Nanobody design against ketopantoate hydroxymethyltransferase from Paenibacillus

Target sequence: MITSAFKNELAEYTAGRITKVSLNSGAYVITAFTVKQVDNGTVTLNYLIPLGAVATVNRVEVKSSTVTISDHPVSIPIATDTLIVQVISVEE

Starting nanobody (both chains numbered sequentially): QVQLVESGGGLVQAGGSLRLSCAASGFTFSGNIMWWYRQAPGKEREWVAAIVASGSRTWYADSVKGRFTISRDNAKNTVYLQMNSLKPEDTAVYYCNVDIQRGKDDAENYWGQGTQVTVSA

The two are predicted to dock like this:
Amino acid sequence: MITSAFKNELAEYTAGRITKVSLNSGAYVITAFTVKQVDNGTVTLNYLIPLGAVATVNRVEVKSSTVTISDHPVSIPIATDTLIVQVISVEE
Amino acid sequence: QVQLVESGGGLVQAGGSLRLSCAASGFTFSGNIMWWYRQAPGKEREWVAAIVASGSRTWYADSVKGRFTISRDNAKNTVYLQMNSLKPEDTAVYYCNVDIQRGKDDAENYWGQGTQVTVSA
């Protein structure tokens, strides 16, 4: 079992690697975050999606400069400027 | 060429106020969200406030909510940060920032050089 201390170290590394969030396969890209922090082995990543960026978010990719860190299909209609709260956990 | 130039920093006593300005050029200012960040000595850069292109919506970090006000003047290509009830914990270099979309899966992030705010006890 991976210890809580080591899970937190992995989360710190992950947070340090995140450079952008790509929406809808690059249709809109976010590089500015309101929150990027680690607590209890999780990364919390908050960002703003302005109205008009995309009509509906259907794919969210969290990326470093070299790799895709996470890739998720979603269905989030953007009817107003929207704050997204995203949590990334390292799982065994 | 994108430029962001912060000004208005200085030394102030706790409880005082400062107004920061960020003059922007080289991009369509009125089409972009504008951001304020800060970096205290020995700490990572942290988000402070954001304002949408029109100026109609604003967001703040919990640590500054109710004390700081972000605003913009699209005719002057300038974003502001009014800082009231300043605390020693607000001591940092303050940066303005913009993300500019350049195409598919391509955005560029720009920072100013920063302005120092020092709040004495």

All structures and binding effects described here were computed, and would need confirmation by experiment.

Trial 1. Val52Trp, Arg57Lys and Gly103Arg together were predicted to weaken binding greatly relative to the starting design, which remained the incumbent. In CDR2, Val52 had rested against target Asp81 and Arg57 had hydrogen-bonded to target Thr80, while Gly103 in CDR3 only grazed target Gly26. The variant could not be placed reliably on the target, so its new contacts were unknown. Tryptophan may have been too bulky beside Asp81, but the effects of the three replacements could not be separated.

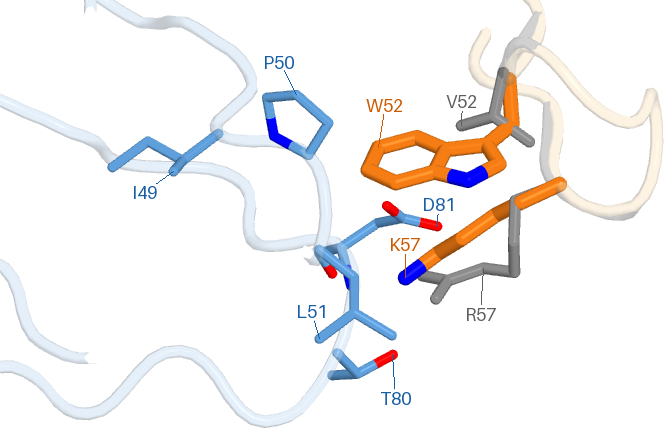
Val52Trp and Arg57Lys laid onto the earlier design's pose near target Pro50, Thr80 and Asp81, with old side chains gray, new ones orange and target residues blue. The close-ups each come from a single predicted structure, whose polar contacts are dashed; some don't hold up in repeat predictions, and the text doesn't count them.

Trial 2. Applied to the incumbent, Ile33Tyr, Asp99His and Asp106Phe were predicted to be strongly detrimental to binding. Ile33 in CDR1 had made a nonpolar contact with target Pro50. Asp99 in CDR3 had hydrogen-bonded to target Thr31 and to the backbone of Thr31 and Ala32, whereas Asp106 had only brushed target Val29. No dependable pose emerged. A small carboxylate is well suited to accepting hydrogen bonds from an exposed loop, and a histidine ring may have been unable to match that geometry.

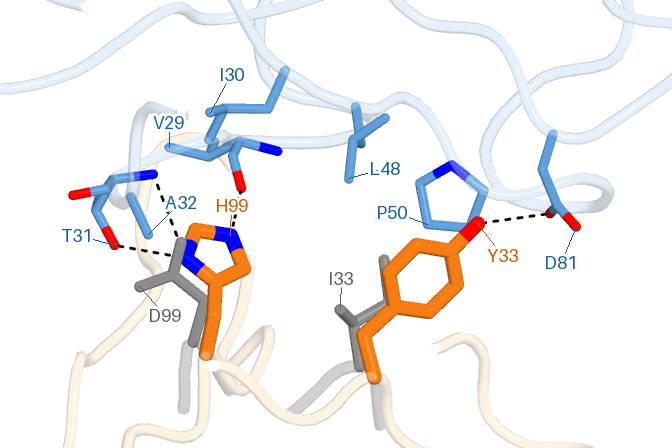
Asp99His and Ile33Tyr with target Thr31, Ala32, Leu48 and Pro50.

Trial 3. The predicted effect of Ile33Asn, Val52Ile and Asn97Asp on binding was detrimental, and the incumbent stood. Asparagine put a polar amide where Ile33 had met the ring of target Pro50, isoleucine enlarged the side chain next to target Asp81, and Asn97Asp added a charge at a CDR3 position with marginal contact to target Ala32. Losing hydrophobic surface at position 33 was a plausible cost, although the variant's placement was too uncertain to show it.

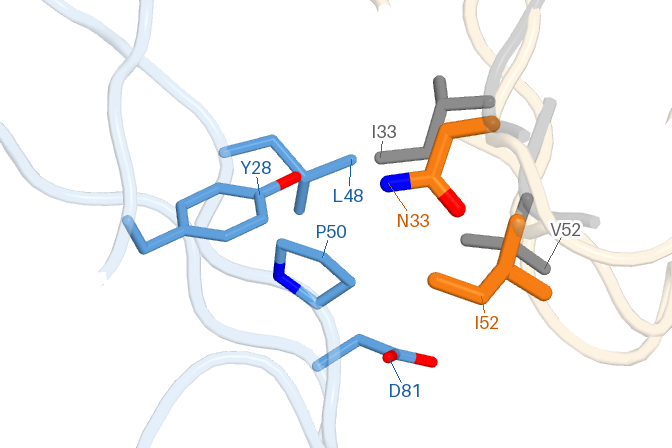
Ile33Asn and Val52Ile with target Leu48, Pro50 and Asp81.

Trial 4. Val52Leu with Gly55Arg was predicted to weaken binding, and the pair was not kept. Both lay in CDR2, where Val52 touched target Asp81 and Gly55 had no persistent contact. Leucine offered a longer nonpolar reach, and arginine brought a positive charge into a loop facing an acidic residue. Neither was an obvious chemical mismatch, and with no reliable model of the complex the loss went unexplained.

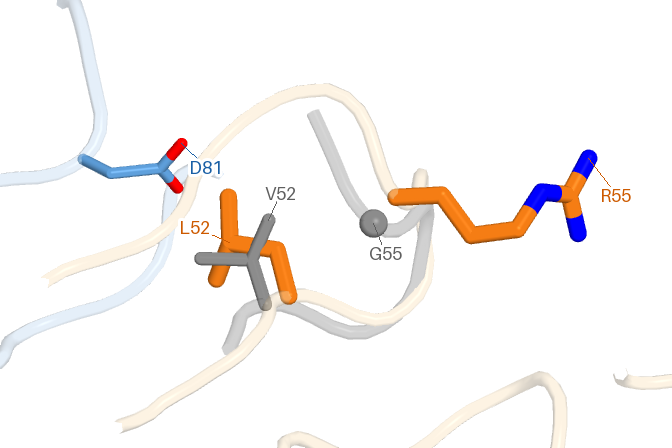
Val52Leu and Gly55Arg with target Asp81.

Trial 5. Applied to the incumbent, Trp35Ala, Gly103Thr and Asp105Leu were predicted to be detrimental to binding. Trp35 in CDR1 had covered target Ala32, Thr34 and Leu48. Asp105 in CDR3 had formed salt bridges with target Lys20 and Lys63 and a hydrogen bond with Ser22, while its backbone bonded to Lys20 and to the backbone of Gly26. Gly103 had been peripheral. The variant found no settled pose. Alanine could not supply the indole's broad surface, nor leucine the negative charge, so either loss could have accounted for the result.

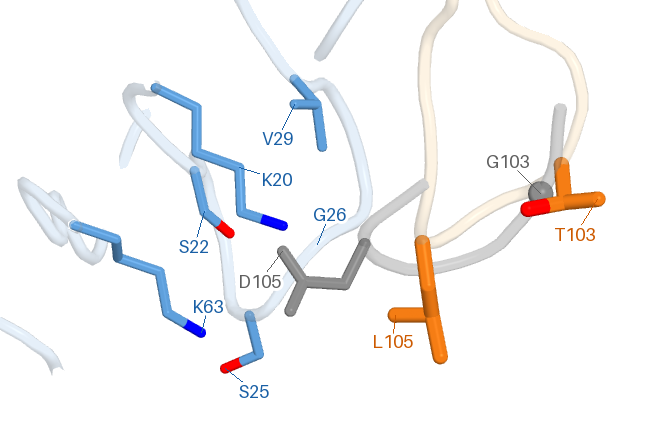
Asp105Leu and Gly103Thr with target Lys20, Ser22, Gly26 and Lys63.

Trial 6. The predicted effect of Asp99Tyr and Gly103Ile on binding was strongly detrimental. A large aromatic residue again displaced the carboxylate that had held the target's Thr31–Ala32 loop, and again the binding mode was unresolved. Together with trial 2, this suggested that position 99 needed a compact hydrogen-bond acceptor. However, isoleucine in place of Gly103, at the edge of target Gly26, could also have restricted the shape of CDR3.

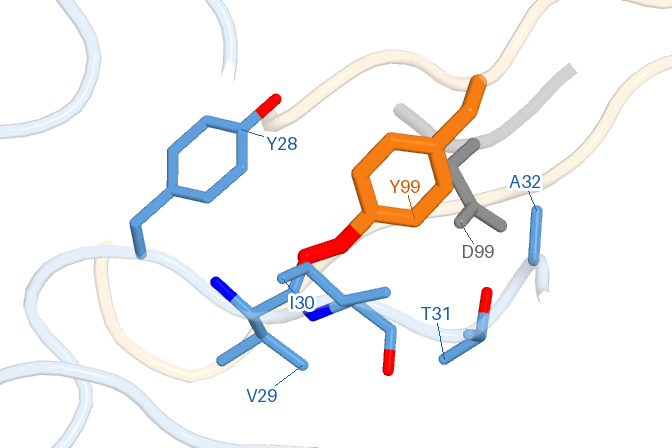
Asp99Tyr with target Val29, Ile30, Thr31 and Ala32.

Trial 7. Val52Leu and Asp105Gly were predicted to weaken binding greatly. Glycine could in principle retain the backbone hydrogen bonds of Asp105, but it had no side chain to offer target Lys20, Lys63 or Ser22, and it would make the loop more flexible. No trustworthy pose was obtained. The result agreed with trial 5 in suggesting a need for an acid at 105, although Val52Leu, beside target Asp81, had already appeared in an unfavorable variant.

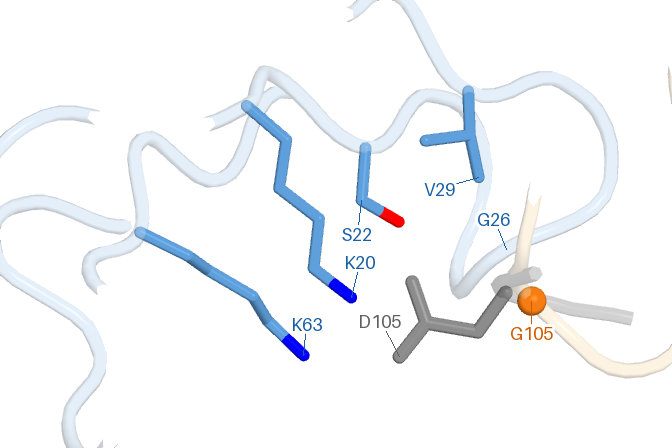
Asp105Gly with target Lys20, Ser22, Gly26 and Lys63.

Trial 8. Applied to the incumbent, Ile33Ser and Gln101Lys were predicted to be strongly detrimental to binding. Gln101 in CDR3 had lain along target strand residues Tyr28 and Val29 and hydrogen-bonded to the Val29 backbone. Lysine had a comparable aliphatic stem but ended in a charged group that could only donate hydrogen bonds. Serine, meanwhile, removed most of the side chain that had met target Pro50. Either might have loosened the interface, but the variant could not be positioned with confidence.

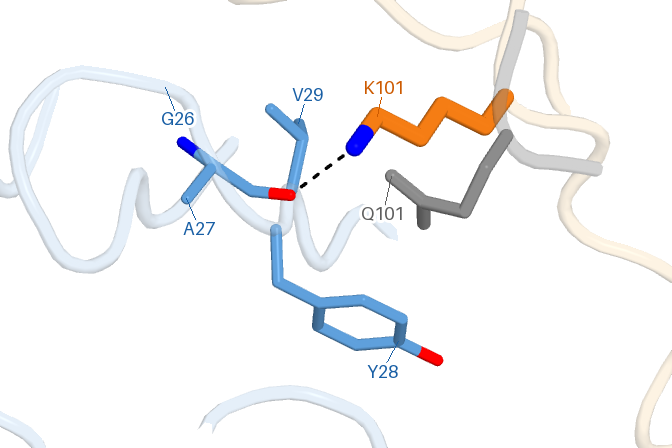
Gln101Lys with target Gly26, Ala27, Tyr28 and Val29.

Trial 9. The predicted effect of Ser54Asp, Lys104Tyr and Asp106Ser on binding was detrimental. Ser54 in CDR2 had made no lasting contact, Lys104 had leaned on target Gly26, and Asp106 had scarcely reached target Val29. None had formed a salt bridge or hydrogen bond with the target, so the old contacts explained little, and the new ones were undetermined. An added negative charge in the loop facing target Asp81 was one possible liability.

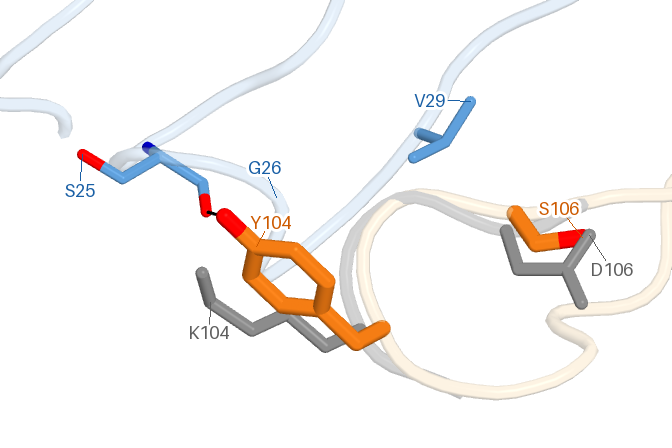
Lys104Tyr and Asp106Ser with target Ser25, Gly26 and Val29.

Trial 10. Ile100Val with Lys104Pro was predicted to weaken binding, leaving the starting design as the incumbent. Ile100 had not engaged the target consistently, and Lys104 had contacted target Gly26. The modelled complex was unreliable. Proline restricts the backbone and might have disturbed the neighboring Asp105, whose own backbone bonded to the target, but shortening Ile100 could also have altered the support within CDR3.

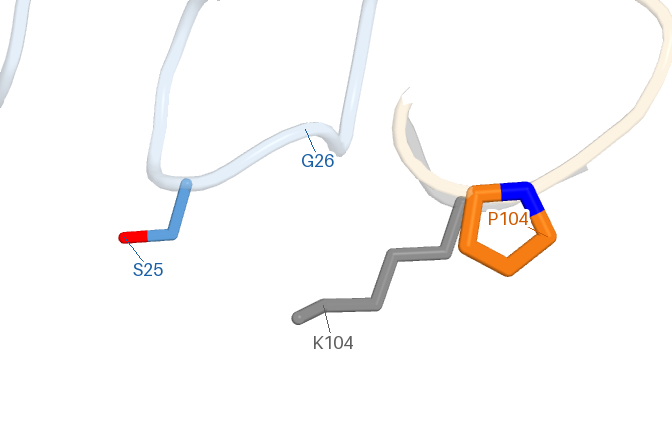
Lys104Pro with target Ser25 and Gly26.

Trial 11. Applied to the incumbent, Gly55Arg and Asp106Tyr were predicted to be beneficial for binding, and the variant became the new incumbent. Arg55, like the glycine before it, made no stable contact, and Tyr106 only skimmed target Val29, as the aspartate had. The contact gained was elsewhere, with binder Arg57 now lying against target Asp81. The improvement therefore seemed indirect, perhaps arising from loop shape or from a more positive charge on the binder, and it could not be assigned to either replacement.

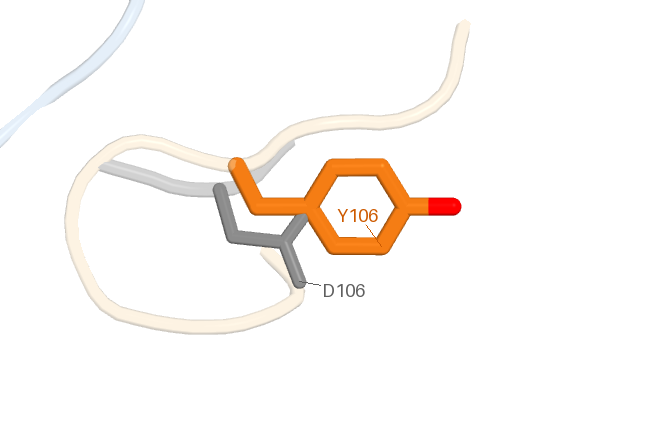
Asp106Tyr, with no target residue near enough to be drawn.

Trial 12. The predicted effect of Val52Leu and Glu108Asp on binding was strongly detrimental relative to the new incumbent, which kept its place. Val52 had still been in contact with target Asp81, while Glu108 in CDR3 had no regular partner on the target. Each replacement was conservative, yet no convincing pose was found. Crowding by leucine in a site now shared with Arg57 was conceivable, as was a change in CDR3 conformation.

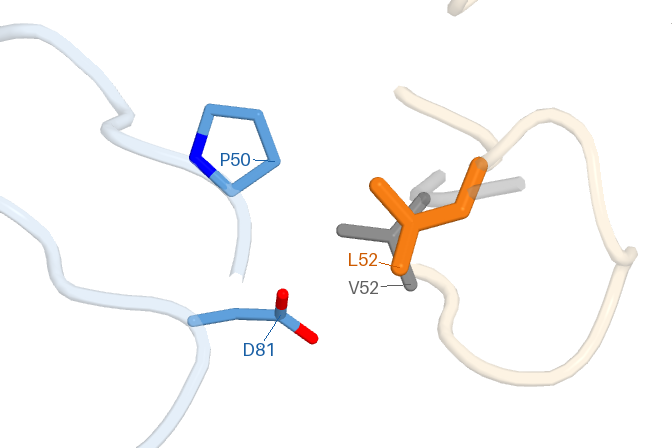
Val52Leu with target Pro50 and Asp81.

Trial 13. Ile33Val and Val52Leu were predicted to weaken binding greatly and were discarded. The pair shortened the side chain touching target Pro50 and lengthened the one touching target Asp81, keeping both nonpolar. The variant's position on the target remained uncertain. Tyrosine, asparagine, serine and valine at 33 had now all appeared in unfavorable variants, which hinted that isoleucine's size and shape suited Pro50, though none had been tested alone.

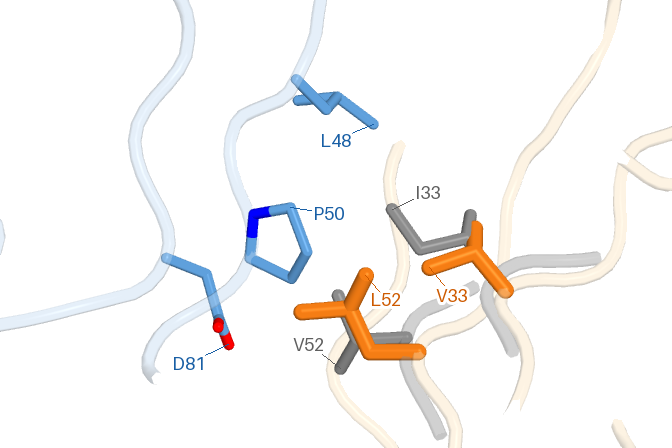
Ile33Val and Val52Leu with target Leu48, Pro50 and Asp81.

Trial 14. Applied to the incumbent, Val52Asn and Asn109Tyr were predicted to be strongly detrimental to binding. Asn109 in CDR3 had hydrogen-bonded to target Thr31 in the starting design, but in the incumbent it only lightly touched Thr31 and Ala32. Tyrosine might have crowded that loop, which binder Asp99 also occupied, while asparagine at 52 gave up a nonpolar surface against target Asp81. Without a credible pose, both remained conjectures.

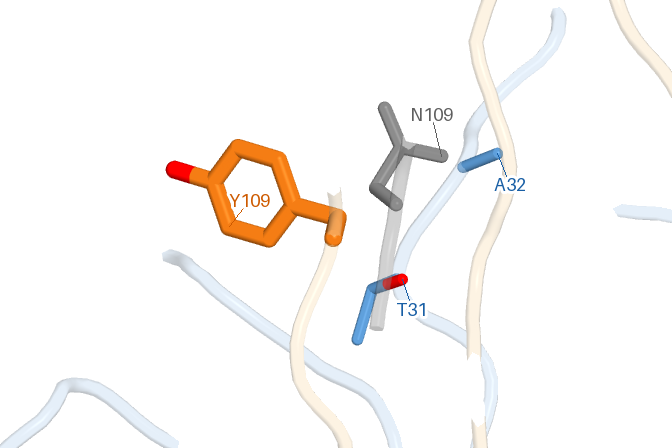
Asn109Tyr with target Thr31 and Ala32.

Trial 15. The predicted effect of Met34Leu, Val52Leu and Arg57Ser on binding was strongly favorable, and all three were carried into the new incumbent. Leu52 kept the contact with target Asp81 and also reached Pro50. Arg57 had hydrogen-bonded to target Thr80 and the Asp81 backbone and had lain against Asp81, whereas Ser57 simply hydrogen-bonded to Asp81. Binder Trp59 gained a contact with target Leu83. Position 34 in CDR1 stayed out of the interface. Leu52 had fared poorly in trials 4, 7, 12 and 13, always alongside Arg57, so the smaller serine may have made room for it and let the hydrophobic surfaces close up. An internal contribution from Leu34 could not be excluded.

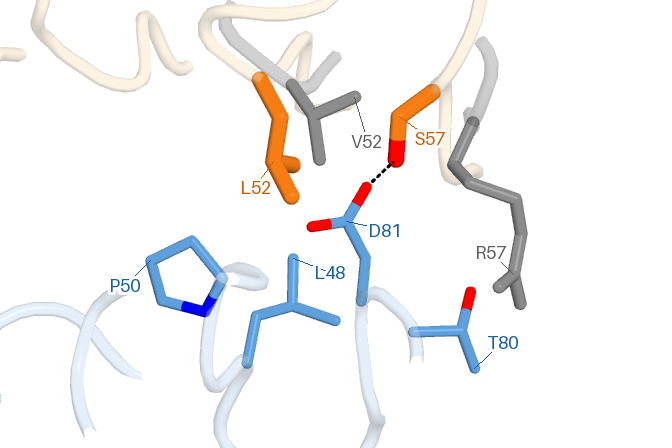
Arg57Ser and Val52Leu with target Leu48, Pro50, Thr80 and Asp81.

Trial 16. Leu52Ile, Asp99Glu and Gln101Leu were predicted to weaken binding greatly, and the incumbent was retained. Ile52 still touched target Pro50 and Asp81. Glu99 kept its hydrogen bonds to target Thr31 and reached Ile30, but lost the bond to the Ala32 backbone. Leu101 stayed against target Tyr28 and Val29 but lost the bond to the Val29 backbone. Elsewhere, binder Trp59 parted from target Leu83, Ile33 gained contact with target Leu48, and Arg55 formed a salt bridge with target Asp81 and a hydrogen bond to the Leu51 backbone. These gains evidently did not compensate, suggesting that precise bonding to the target backbone mattered more than additional contacts.

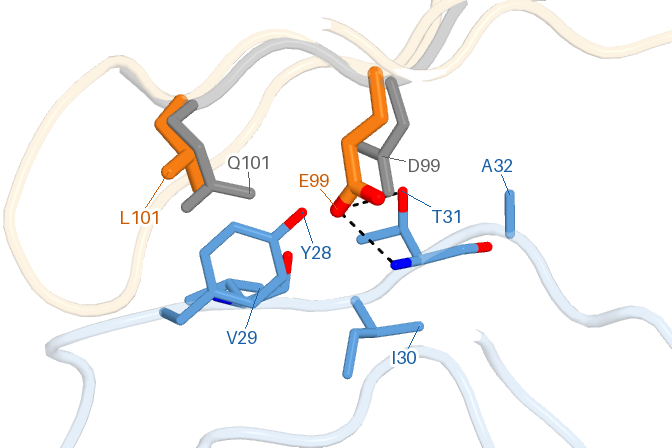
Asp99Glu and Gln101Leu with target Tyr28, Val29, Ile30, Thr31 and Ala32.

Trial 17. Applied to the incumbent, Ser57Val, Gly103Glu and Ala107Ile were predicted to be strongly detrimental to binding and were not adopted. Valine lacked the hydroxyl with which Ser57 had bonded to target Asp81. Isoleucine added bulk where Ala107 in CDR3 had sat against target Val29, and glutamate replaced the flexible glycine near target Gly26. The binding mode was again undefined, so a lost hydrogen bond, crowding and loop strain could not be told apart.

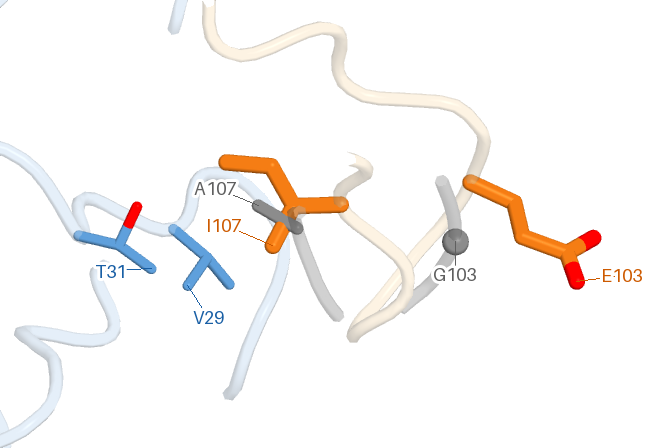
Ala107Ile and Gly103Glu with target Val29 and Thr31.

The best design was that of trial 15, carrying Met34Leu, Val52Leu, Gly55Arg, Arg57Ser and Asp106Tyr. It was predicted to bind far better than the starting nanobody, and its interface was modelled with moderate confidence.

Final sequence: QVQLVESGGGLVQAGGSLRLSCAASGFTFSGNILWWYRQAPGKEREWVAAILASRSSTWYADSVKGRFTISRDNAKNTVYLQMNSLKPEDTAVYYCNVDIQRGKDYAENYWGQGTQVTVSA

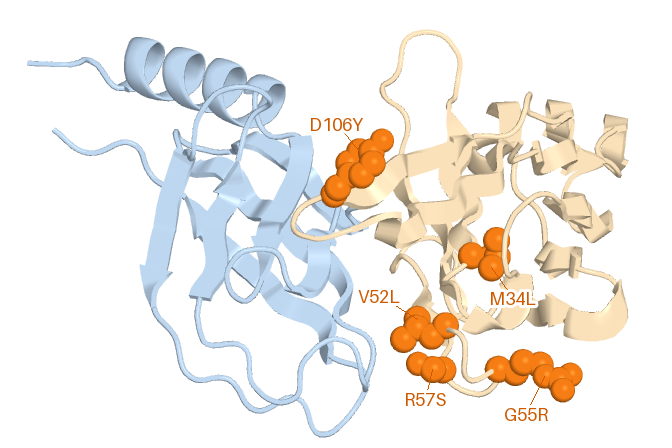
The whole final complex, with the target pale blue, the binder pale orange and the side chains that differ from the start shown as orange spheres.

The predictions favored a binder that combined a hydrophobic patch with closely fitted polar contacts. In the patch, binder Ile33 and Leu52 met target Pro50, Trp35 covered target Ala32, Thr34 and Leu48, and Trp59 spanned target Leu48, Asp81 and Leu83. Framework Trp47 rested on target Thr34 and Tyr37 bonded to the target Phe33 backbone, although neither these two nor Trp59 was varied. Leucine at 52 was favored only in the company of Leu34 and a small hydroxyl residue, Ser57, facing target Asp81.

In CDR3, the predictions favored a short acid at 99 for the target's Thr31–Ala32 loop, a glutamine amide at 101 for the target Val29 backbone, and an acid at 105 for target Lys20, Lys63 and Ser22. Small Ala107 against target Val29 and Lys104 against target Gly26 completed that side, while Arg55 and Tyr106 were favored as a pair despite little direct contact. The changes to avoid appeared to be longer or aromatic residues at 99, loss of the amide at 101 or the charge at 105, departures from Ile33 and Trp35, and side chains in place of Gly103. Because every trial combined replacements, these preferences remained inferences about individual positions.